The starting design is an antibody Fv directed at the biopolymer transporter ExbD from Candidatus Desantisbacteria. Its heavy-chain loops lie across a target helix and reach a neighbouring strand, while light-chain CDR-L1 touches one edge of the site. All structures and outcomes here are computed, and none has been measured.

Target sequence, possibly one domain of the protein: MITAPLMMQPIMEVKLPKAVTVEGEEKENITVTIAMNGKIAVNEKEVTWGNFPAELTERIKRSTDKFVIIRADENASHGEMLKVMRIARDAGAKKQTIATEQKTK

Starting design: VH: QVQLVQSGAEVKKPGASVKVSCKGSGYSIIDDVIHWVRQAPGQRLEWIGEILVVFALPRYNQKFKGRVTLTVDISASTAYMELSSLRSEDTAVYYCARTLSELLQMDIWGQGTLVTVSS VL: DVVMTQSPLSLPVTPGEPASISCRSSQSLLSGLGEYLLNWYLQKPGQSPQLLIYGASNRYSGVPDRFSGSGSGTDFTLKISRVEAEDVGVYYCMQHLHSPYTFGQGTKVEIK

In silico complex, binder last:
Amino acid sequence: MITAPLMMQPIMEVKLPKAVTVEGEEKENITVTIAMNGKIAVNEKEVTWGNFPAELTERIKRSTDKFVIIRADENASHGEMLKVMRIARDAGAKKQTIATEQKTK
Amino acid sequence: QVQLVQSGAEVKKPGASVKVSCKGSGYSIIDDVIHWVRQAPGQRLEWIGEILVVFALPRYNQKFKGRVTLTVDISASTAYMELSSLRSEDTAVYYCARTLSELLQMDIWGQGTLVTVSS
Amino acid sequence: DVVMTQSPLSLPVTPGEPASISCRSSQSLLSGLGEYLLNWYLQKPGQSPQLLIYGASNRYSGVPDRFSGSGSGTDFTLKISRVEAEDVGVYYCMQHLHSPYTFGQGTKVEIK
């Protein structure tokens, strides 16, 4: 038995909030990860908050879909999530959503 | 003028539930985090939780886990806090407050809603 | 939970004189964004809290310049350079870095 598509490990462990999942994940999604302690990553590349806007802007410019998924720890600051969402919008993201765990039943 | 307008005072018996509304007037709350804070008579302010409105994503003070539910109706520009299994120590003024994405601060507060729990 | 401790808890003042309120947190309030997530609020009698200072030292829009905030790490101070009658009420510090967000006990400022 072969477990396909898990060729990369997440750089940061996060516990995602449980909610009804927003549909419509697209190819070449850009993922921003926010850990509980405020560490941040773009597509599994850990960055500083200082260079995060430049890194995200570069990824969005290269992206066809310009779709940003935010993977925030369930205990991460909502204020940090708001800041990421604003930076992504200013960088040209066309769509943003949060990553959630699917509720069973 | 931008304000948060809350529902009116409530008197409840122990064991009941209360649902307080918080409506954005003069603007839409979609880009806000809405916080809920209470103040029992003579006590300090106590944070209950917050909801990231655009995703309807709540986060709670563990003290209230299992008794509080935060929701939003984006089309009505209204946030709600429901507190269940009420006790006499839940008697307090309940406030909503917003954090705006540009400021990251609780800058606008509702007028408060007195909830009285008595037998 | 992060404990916020204010001093003094009662502060009778004469109009025109300075006032100073201390707030100490049990943990550092420096965020990953490089900001201190410490706010000061005034609750006038019968009113909702109003924001005075955010980020430890930034005056909110419309707040008179007699109010100033300072501090870092775990120790923060609100100063009123010349107290006016309209400044009476209870002052709270609040941290919003660590969940659950917590407030100080309040400092009641009143005219003596």
């Amino acid at each position: 038995m072969i477990t396909a598509p898990l060729m990369m490990q997440p750089i940061m462990e996060v516990k995602l909030p449980k909610a009804v999942t927003v549909e419509g994940e697209e190819k070449e999604n850009i993922t921003v990860t926010i850990a509980m302690n405020g560490k941040i990553a773009v597509n599994e590349k850990e960055v500083t908050w200082g260079n995060f806007p430049a890194e995200l802007t570069e990824r969005i410019k290269r992206s066809t879909d310009k779709f940003v998924i935010i993977r925030a720890d369930e205990n991460a600051s909502h204020g940090e999530m708001l800041k990421v969402m604003r930076i992504a919008r200013d960088a040209g993201a066309k769509k943003q959503t949060i990553a959630t765990e699917q509720k069973t039943k | 003028q931008v304000q948060l307008v809350q529902s009116g005072a409530e008197v409840k018996k122990p064991g009941a539930s209360v649902k307080v509304s918080c409506k954005g007037s003069g603007y839409s709350i979609i880009d806000d985090v809405i916080h809920w804070v209470r103040q029992a008579p003579g006590q300090r302010l106590e944070w209950i939780g917050e909801i990231l409105v655009v995703f309807a994503l709540p986060r709670y003070n563990q003290k209230f886990k299992g008794r509080v539910t935060l929701t939003v109706d984006i089309s009505a520009s209204t946030a709600y806090m429901e507190l269940s299994s009420l006790r006499s120590e839940d008697t307090a003024v309940y406030y909503c407050a917003r954090t705006l994405s540009e400021l990251l601060q609780m800058d606008i507060w509702g007028q408060g809603t007195l909830v009285t729990v008595s037998s | 939970d992060v404990v916020m401790t204010q001093s003094p808890l009662s502060l009778p003042v004469t109009p025109g004189e300075p006032a100073s309120i201390s707030c100490r947190s049990s943990q550092s309030l420096l965020s990953g964004l490089g900001e201190y997530l410490l706010n000061w609020y005034l609750q006038k009698p019968g009113q909702s809290p109003q924001l005075l200072i955010y980020g430890a030292s930034n005056r909110y829009s419309g707040v008179p310049d007699r109010f100033s905030g300072s501090g870092s790490g775990t120790d923060f101070t609100l100063k009123i350079s010349r107290v006016e009658a309209e400044d009476v009420g209870v002052y709270y510090c609040m941290q919003h870095l660590h969940s659950p967000y917590t407030f100080g006990q309040g400092t009641k400022v009143e005219i003596k």

Numbering runs sequentially along each chain and follows no antibody scheme. Heavy V33, L52, F55 and L57 together cover target H78, M81, L82, M85 and I98. Heavy R59 hydrogen-bonds to the target loop preceding the helix, and light L33 rests against target W49 and K83.

Problem: What does heavy E102F, an aromatic ring in place of a CDR-H3 acid, do?

Solution: Predicted affinity falls. Heavy E102 lies against target R86, and the candidate cannot be placed reliably. Losing a negative charge beside an arginine may be the cost.

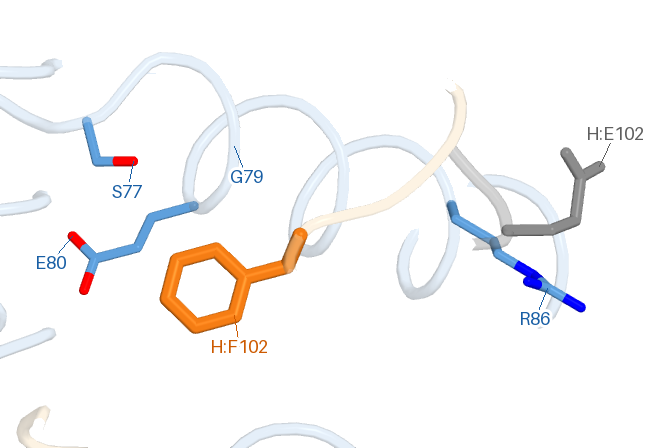
Heavy E102F is overlaid on the earlier pose near target G79, E80 and R86, with the old side chain gray, the new one orange and target residues blue. In every panel, a dashed line is a polar contact in that particular model; the text counts only contacts that most of the models share.

Problem: How does heavy F55I, in CDR-H2, fare?

Solution: It is predicted to destabilize the complex. Heavy F55 spans target M85 on the helix and T97 and I98 on the strand. The candidate's pose is uncertain, but a shorter, branched side chain probably cannot cover the same surface.

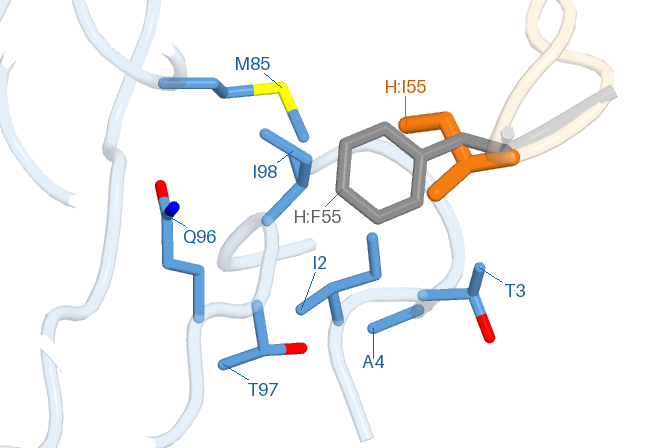
Heavy F55I is shown with target M85, Q96, T97 and I98.

Problem: What follows from heavy R59N + light G32L?

Solution: The pair lowers predicted affinity. Heavy R59 hydrogen-bonds to the backbone of target N75 and A76, while light G32 only grazes target W49 and E80. Asparagine may fall short of the loop, or leucine may crowd the edge. No dependable pose emerges, and neither substitution can be blamed alone.

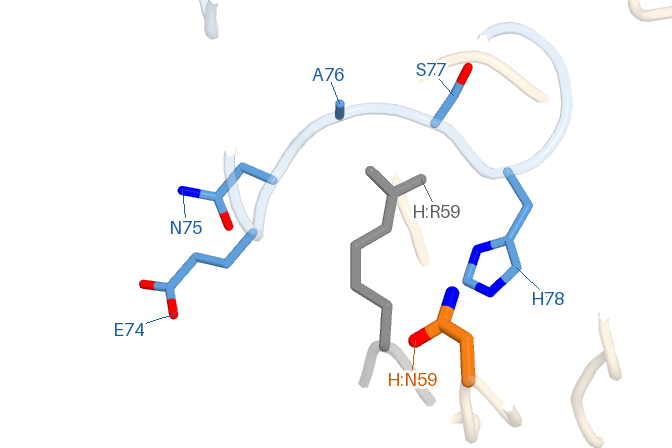
Heavy R59N appears beside target E74, N75, A76 and H78.

Problem: What happens with heavy F55P + heavy T99D?

Solution: This candidate is predicted to destabilize the complex, and its contacts are unresolved. Proline removes the aromatic ring from target M85, T97 and I98 and restricts the loop backbone. Aspartate puts a charge where heavy T99 brushes the nonpolar target L82. Either could be responsible.

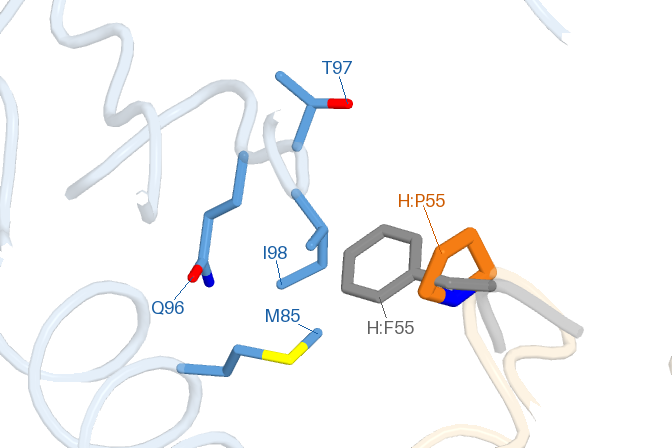
Heavy F55P is drawn with target M85, Q96, T97 and I98.

Problem: How does the interface respond to heavy L52W?

Solution: Predicted affinity drops. Heavy L52 sits among target H78, M81 and L82 on the helix face. The tryptophan candidate has no trustworthy placement, perhaps because its double ring is too bulky for this central spot.

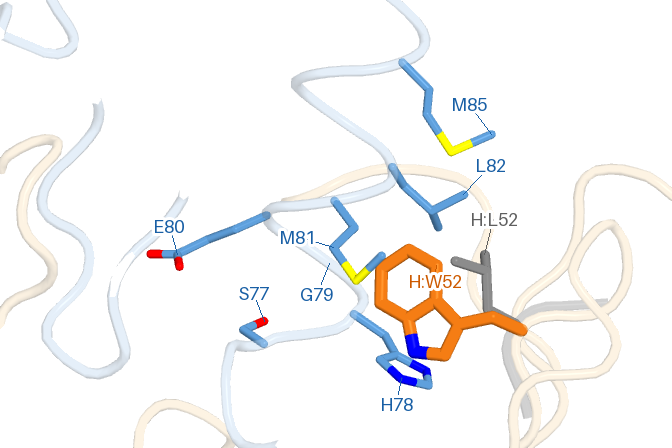
Heavy L52W is overlaid on the earlier pose beside target H78, M81, L82 and M85.

Problem: What is the effect of heavy E50Y, in CDR-H2?

Solution: The substitution is predicted to destabilize the complex, so the start remains the working design. Heavy E50 touches target H78. Tyrosine may crowd that histidine, though the modelled pose is too uncertain to tell.

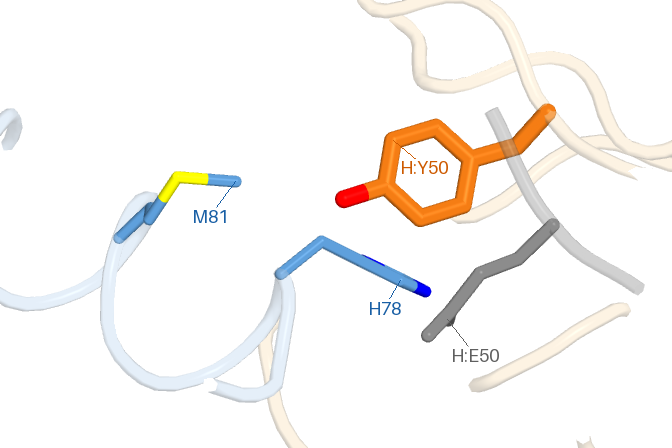
Heavy E50Y is shown with target H78 and M81.

Problem: What comes of heavy S101M + light L33S?

Solution: Predicted affinity rises sharply, and this becomes the working design. Heavy S101 touches only target L82, whereas methionine lies along L82, M85 and R86 and makes a backbone hydrogen bond with R86. Light S33 keeps the contact with target W49 but gives up the leucine's contact with K83.

The surroundings shift too. Heavy L52 reaches target M85, heavy F55 reaches target Q96, and heavy E102 gains a backbone hydrogen bond with target R86. Heavy V54 leaves target M85, and heavy L104 leaves target G79. A flexible, nonpolar methionine plausibly suits this helix face, but the gain belongs to the pair, since neither substitution is tested alone.

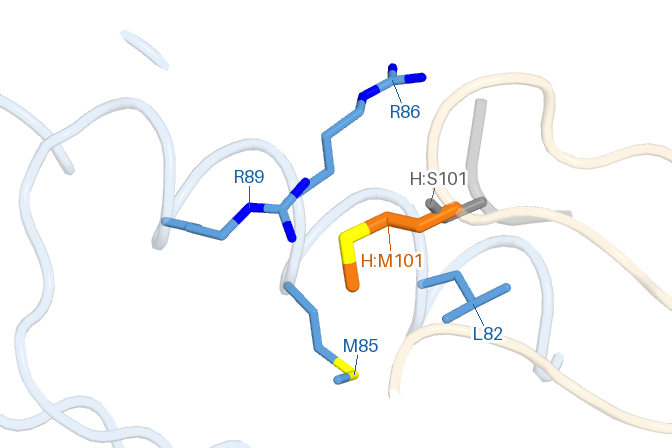
Heavy S101M is drawn with target L82, M85, R86 and R89.

Problem: How does heavy L104N, in CDR-H3, compare with the working design?

Solution: Its predicted affinity is lower. Heavy L104 now rests on target L82 and K83, while asparagine meets only G79. The backbone hydrogen bond between heavy E102 and target R86 also goes. A polar amide is probably a poorer partner for the target's leucine and the hydrocarbon stem of its lysine.

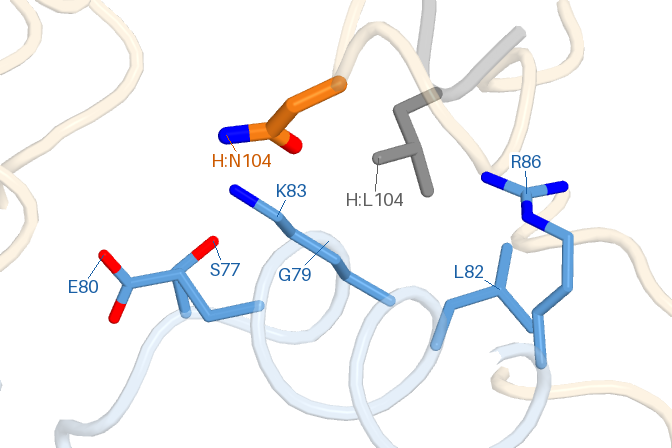
Heavy L104N appears with target G79, L82, K83 and R86.

Problem: What does heavy E50T change?

Solution: It is predicted to destabilize the complex. In the working design, heavy E50 both touches and hydrogen-bonds to target H78, and threonine keeps the contact without the bond. Heavy R59 gains a bond to the backbone of target E74, but heavy M101 loses target L82. The losses appear to outweigh the gain.

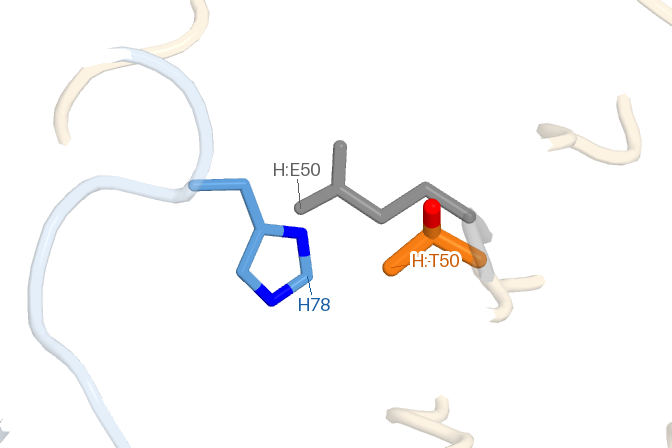
Heavy E50T is shown beside target H78.

Problem: What happens when light S33R puts a positive charge in CDR-L1?

Solution: Predicted affinity falls. Arginine retains the contact with target W49 and forms a salt bridge with target E80, and heavy V54 regains target M85. However, the new charge also sits close to target K83. That repulsion may outweigh the salt bridge, which is why a charge must be judged against all its neighbours.

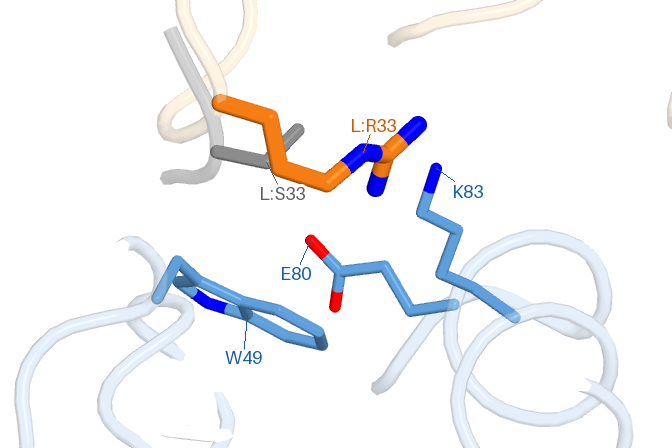
Light S33R is drawn with target W49, E80 and K83.

Problem: How does heavy F55L fare?

Solution: It is predicted to destabilize the complex severely. Phenylalanine covers target M85, Q96, T97 and I98, but leucine reaches only I98. Heavy L52 also loses target M85, heavy L57 loses target I98, and heavy E102 loses its bond to target R86, although heavy L104 regains target G79. The broad ring seems to seat its neighbours in a way that nonpolar character alone does not.

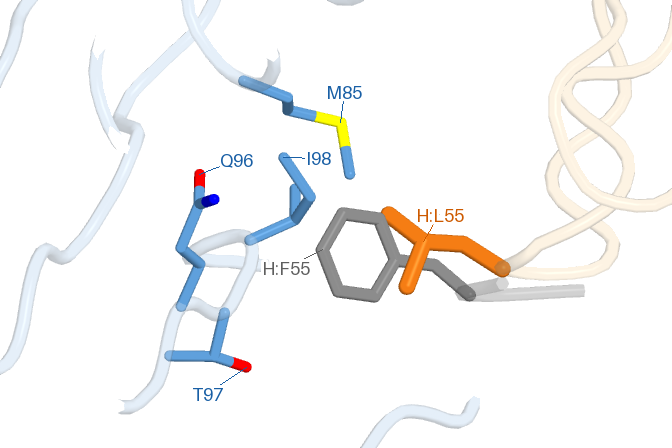
Heavy F55L appears with target M85, Q96, T97 and I98.

Problem: What does heavy E50Q, an amide in place of the acid, do?

Solution: Predicted affinity falls steeply. Glutamine touches and hydrogen-bonds to target H78 just as glutamate does, so the contacts do not explain the result.

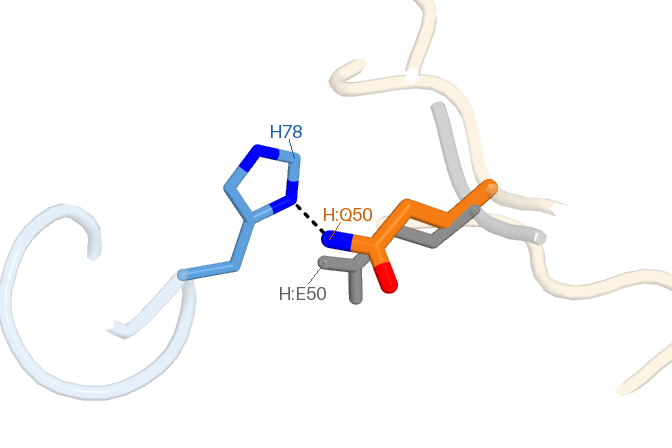
Heavy E50Q is shown next to target H78.

Problem: What results from heavy L52Y + heavy R59L?

Solution: The pair is predicted to destabilize the complex greatly, and no reliable pose is found. In the working design, heavy L52 touches target M85, while heavy R59 leans on target H78 and bonds to the backbone of A76. Tyrosine may be too large, and a leucine side chain cannot make that bond. Their separate effects are unknown.

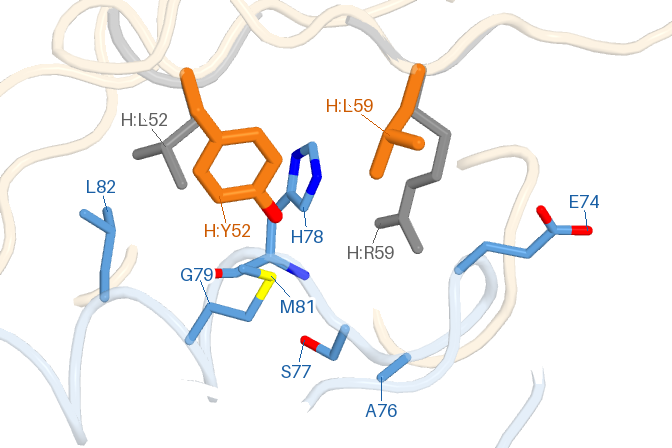
Heavy L52Y + heavy R59L is overlaid on the earlier pose near target A76, H78, M81 and L82.

Problem: What difference does the added methyl group of light G32A make?

Solution: Predicted affinity rises, and the substitution joins the working design. Glycine only skims target N37, G38, W49 and E80, whereas alanine settles against G38. The methyl probably fills a small gap beside a target residue that has no side chain.

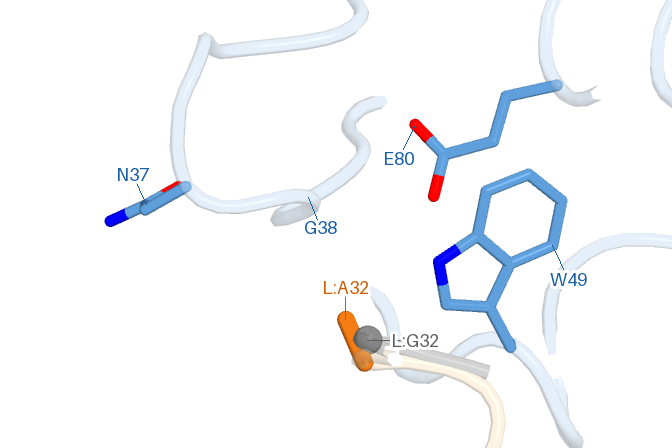
Light G32A is drawn with target N37, G38, W49 and E80.

Problem: How does the complex respond to heavy E50S?

Solution: Serine is predicted to stabilize it and is carried forward. In the current working design, heavy E50 touches target H78 without a hydrogen bond, and serine supplies one. Heavy R59 gains bonds to the backbone of target D73 and E74 and also rests against E74, while heavy L57 loses its packing against target H78. A small hydroxyl side chain may satisfy the histidine while freeing the arginine to engage the loop. The bond alone is an unlikely explanation, since glutamine makes one too.

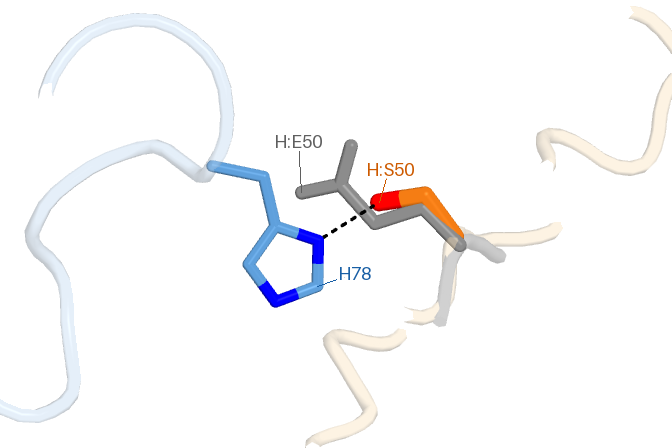
Heavy E50S appears beside target H78.

The best design overall carries heavy E50S + heavy S101M + light G32A + light L33S. Its predicted affinity is far above that of the start, and its interface is modelled with confidence.

Final design: VH: QVQLVQSGAEVKKPGASVKVSCKGSGYSIIDDVIHWVRQAPGQRLEWIGSILVVFALPRYNQKFKGRVTLTVDISASTAYMELSSLRSEDTAVYYCARTLMELLQMDIWGQGTLVTVSS VL: DVVMTQSPLSLPVTPGEPASISCRSSQSLLSASGEYLLNWYLQKPGQSPQLLIYGASNRYSGVPDRFSGSGSGTDFTLKISRVEAEDVGVYYCMQHLHSPYTFGQGTKVEIK

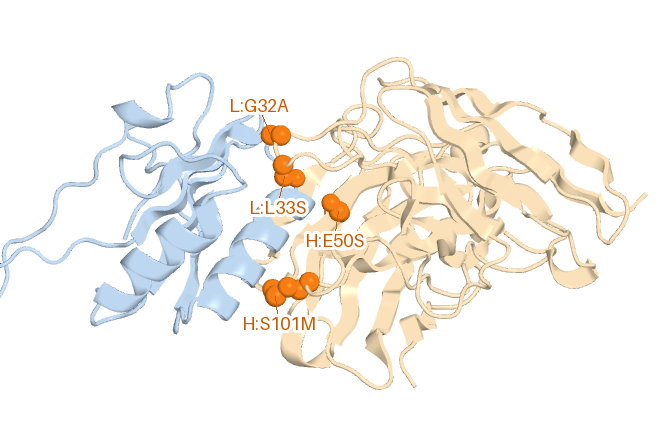
The whole final complex is shown with the target pale blue, the binder pale orange and the side chains that differ from the start as orange spheres.

Against this target, the predictions favor nonpolar coverage of the helix face at M81, L82 and M85, extending to the strand from Q96 to I98. Heavy F55 links the two surfaces with its aromatic ring. Leucines suit heavy 52 and 104, and methionine at heavy 101, favored together with light S33, stretches along the helix to target R86.

Around that core, they favor serine at heavy 50 to bond with target H78, and they retain arginine at heavy 59 against the backbone of the target loop. Small side chains suit the light-chain edge, where A32 meets target G38 and S33 touches target W49. In the final model, target K83 takes a hydrogen bond from light S33 and a salt bridge from light E35.

The predictions argue against aliphatic replacements for heavy F55, large aromatics at heavy 52 or 102, asparagine at heavy 104, and arginine at light 33 beside target K83. At heavy 50, tyrosine, threonine and glutamine are all disfavored, so even close chemical relatives need to be judged one by one.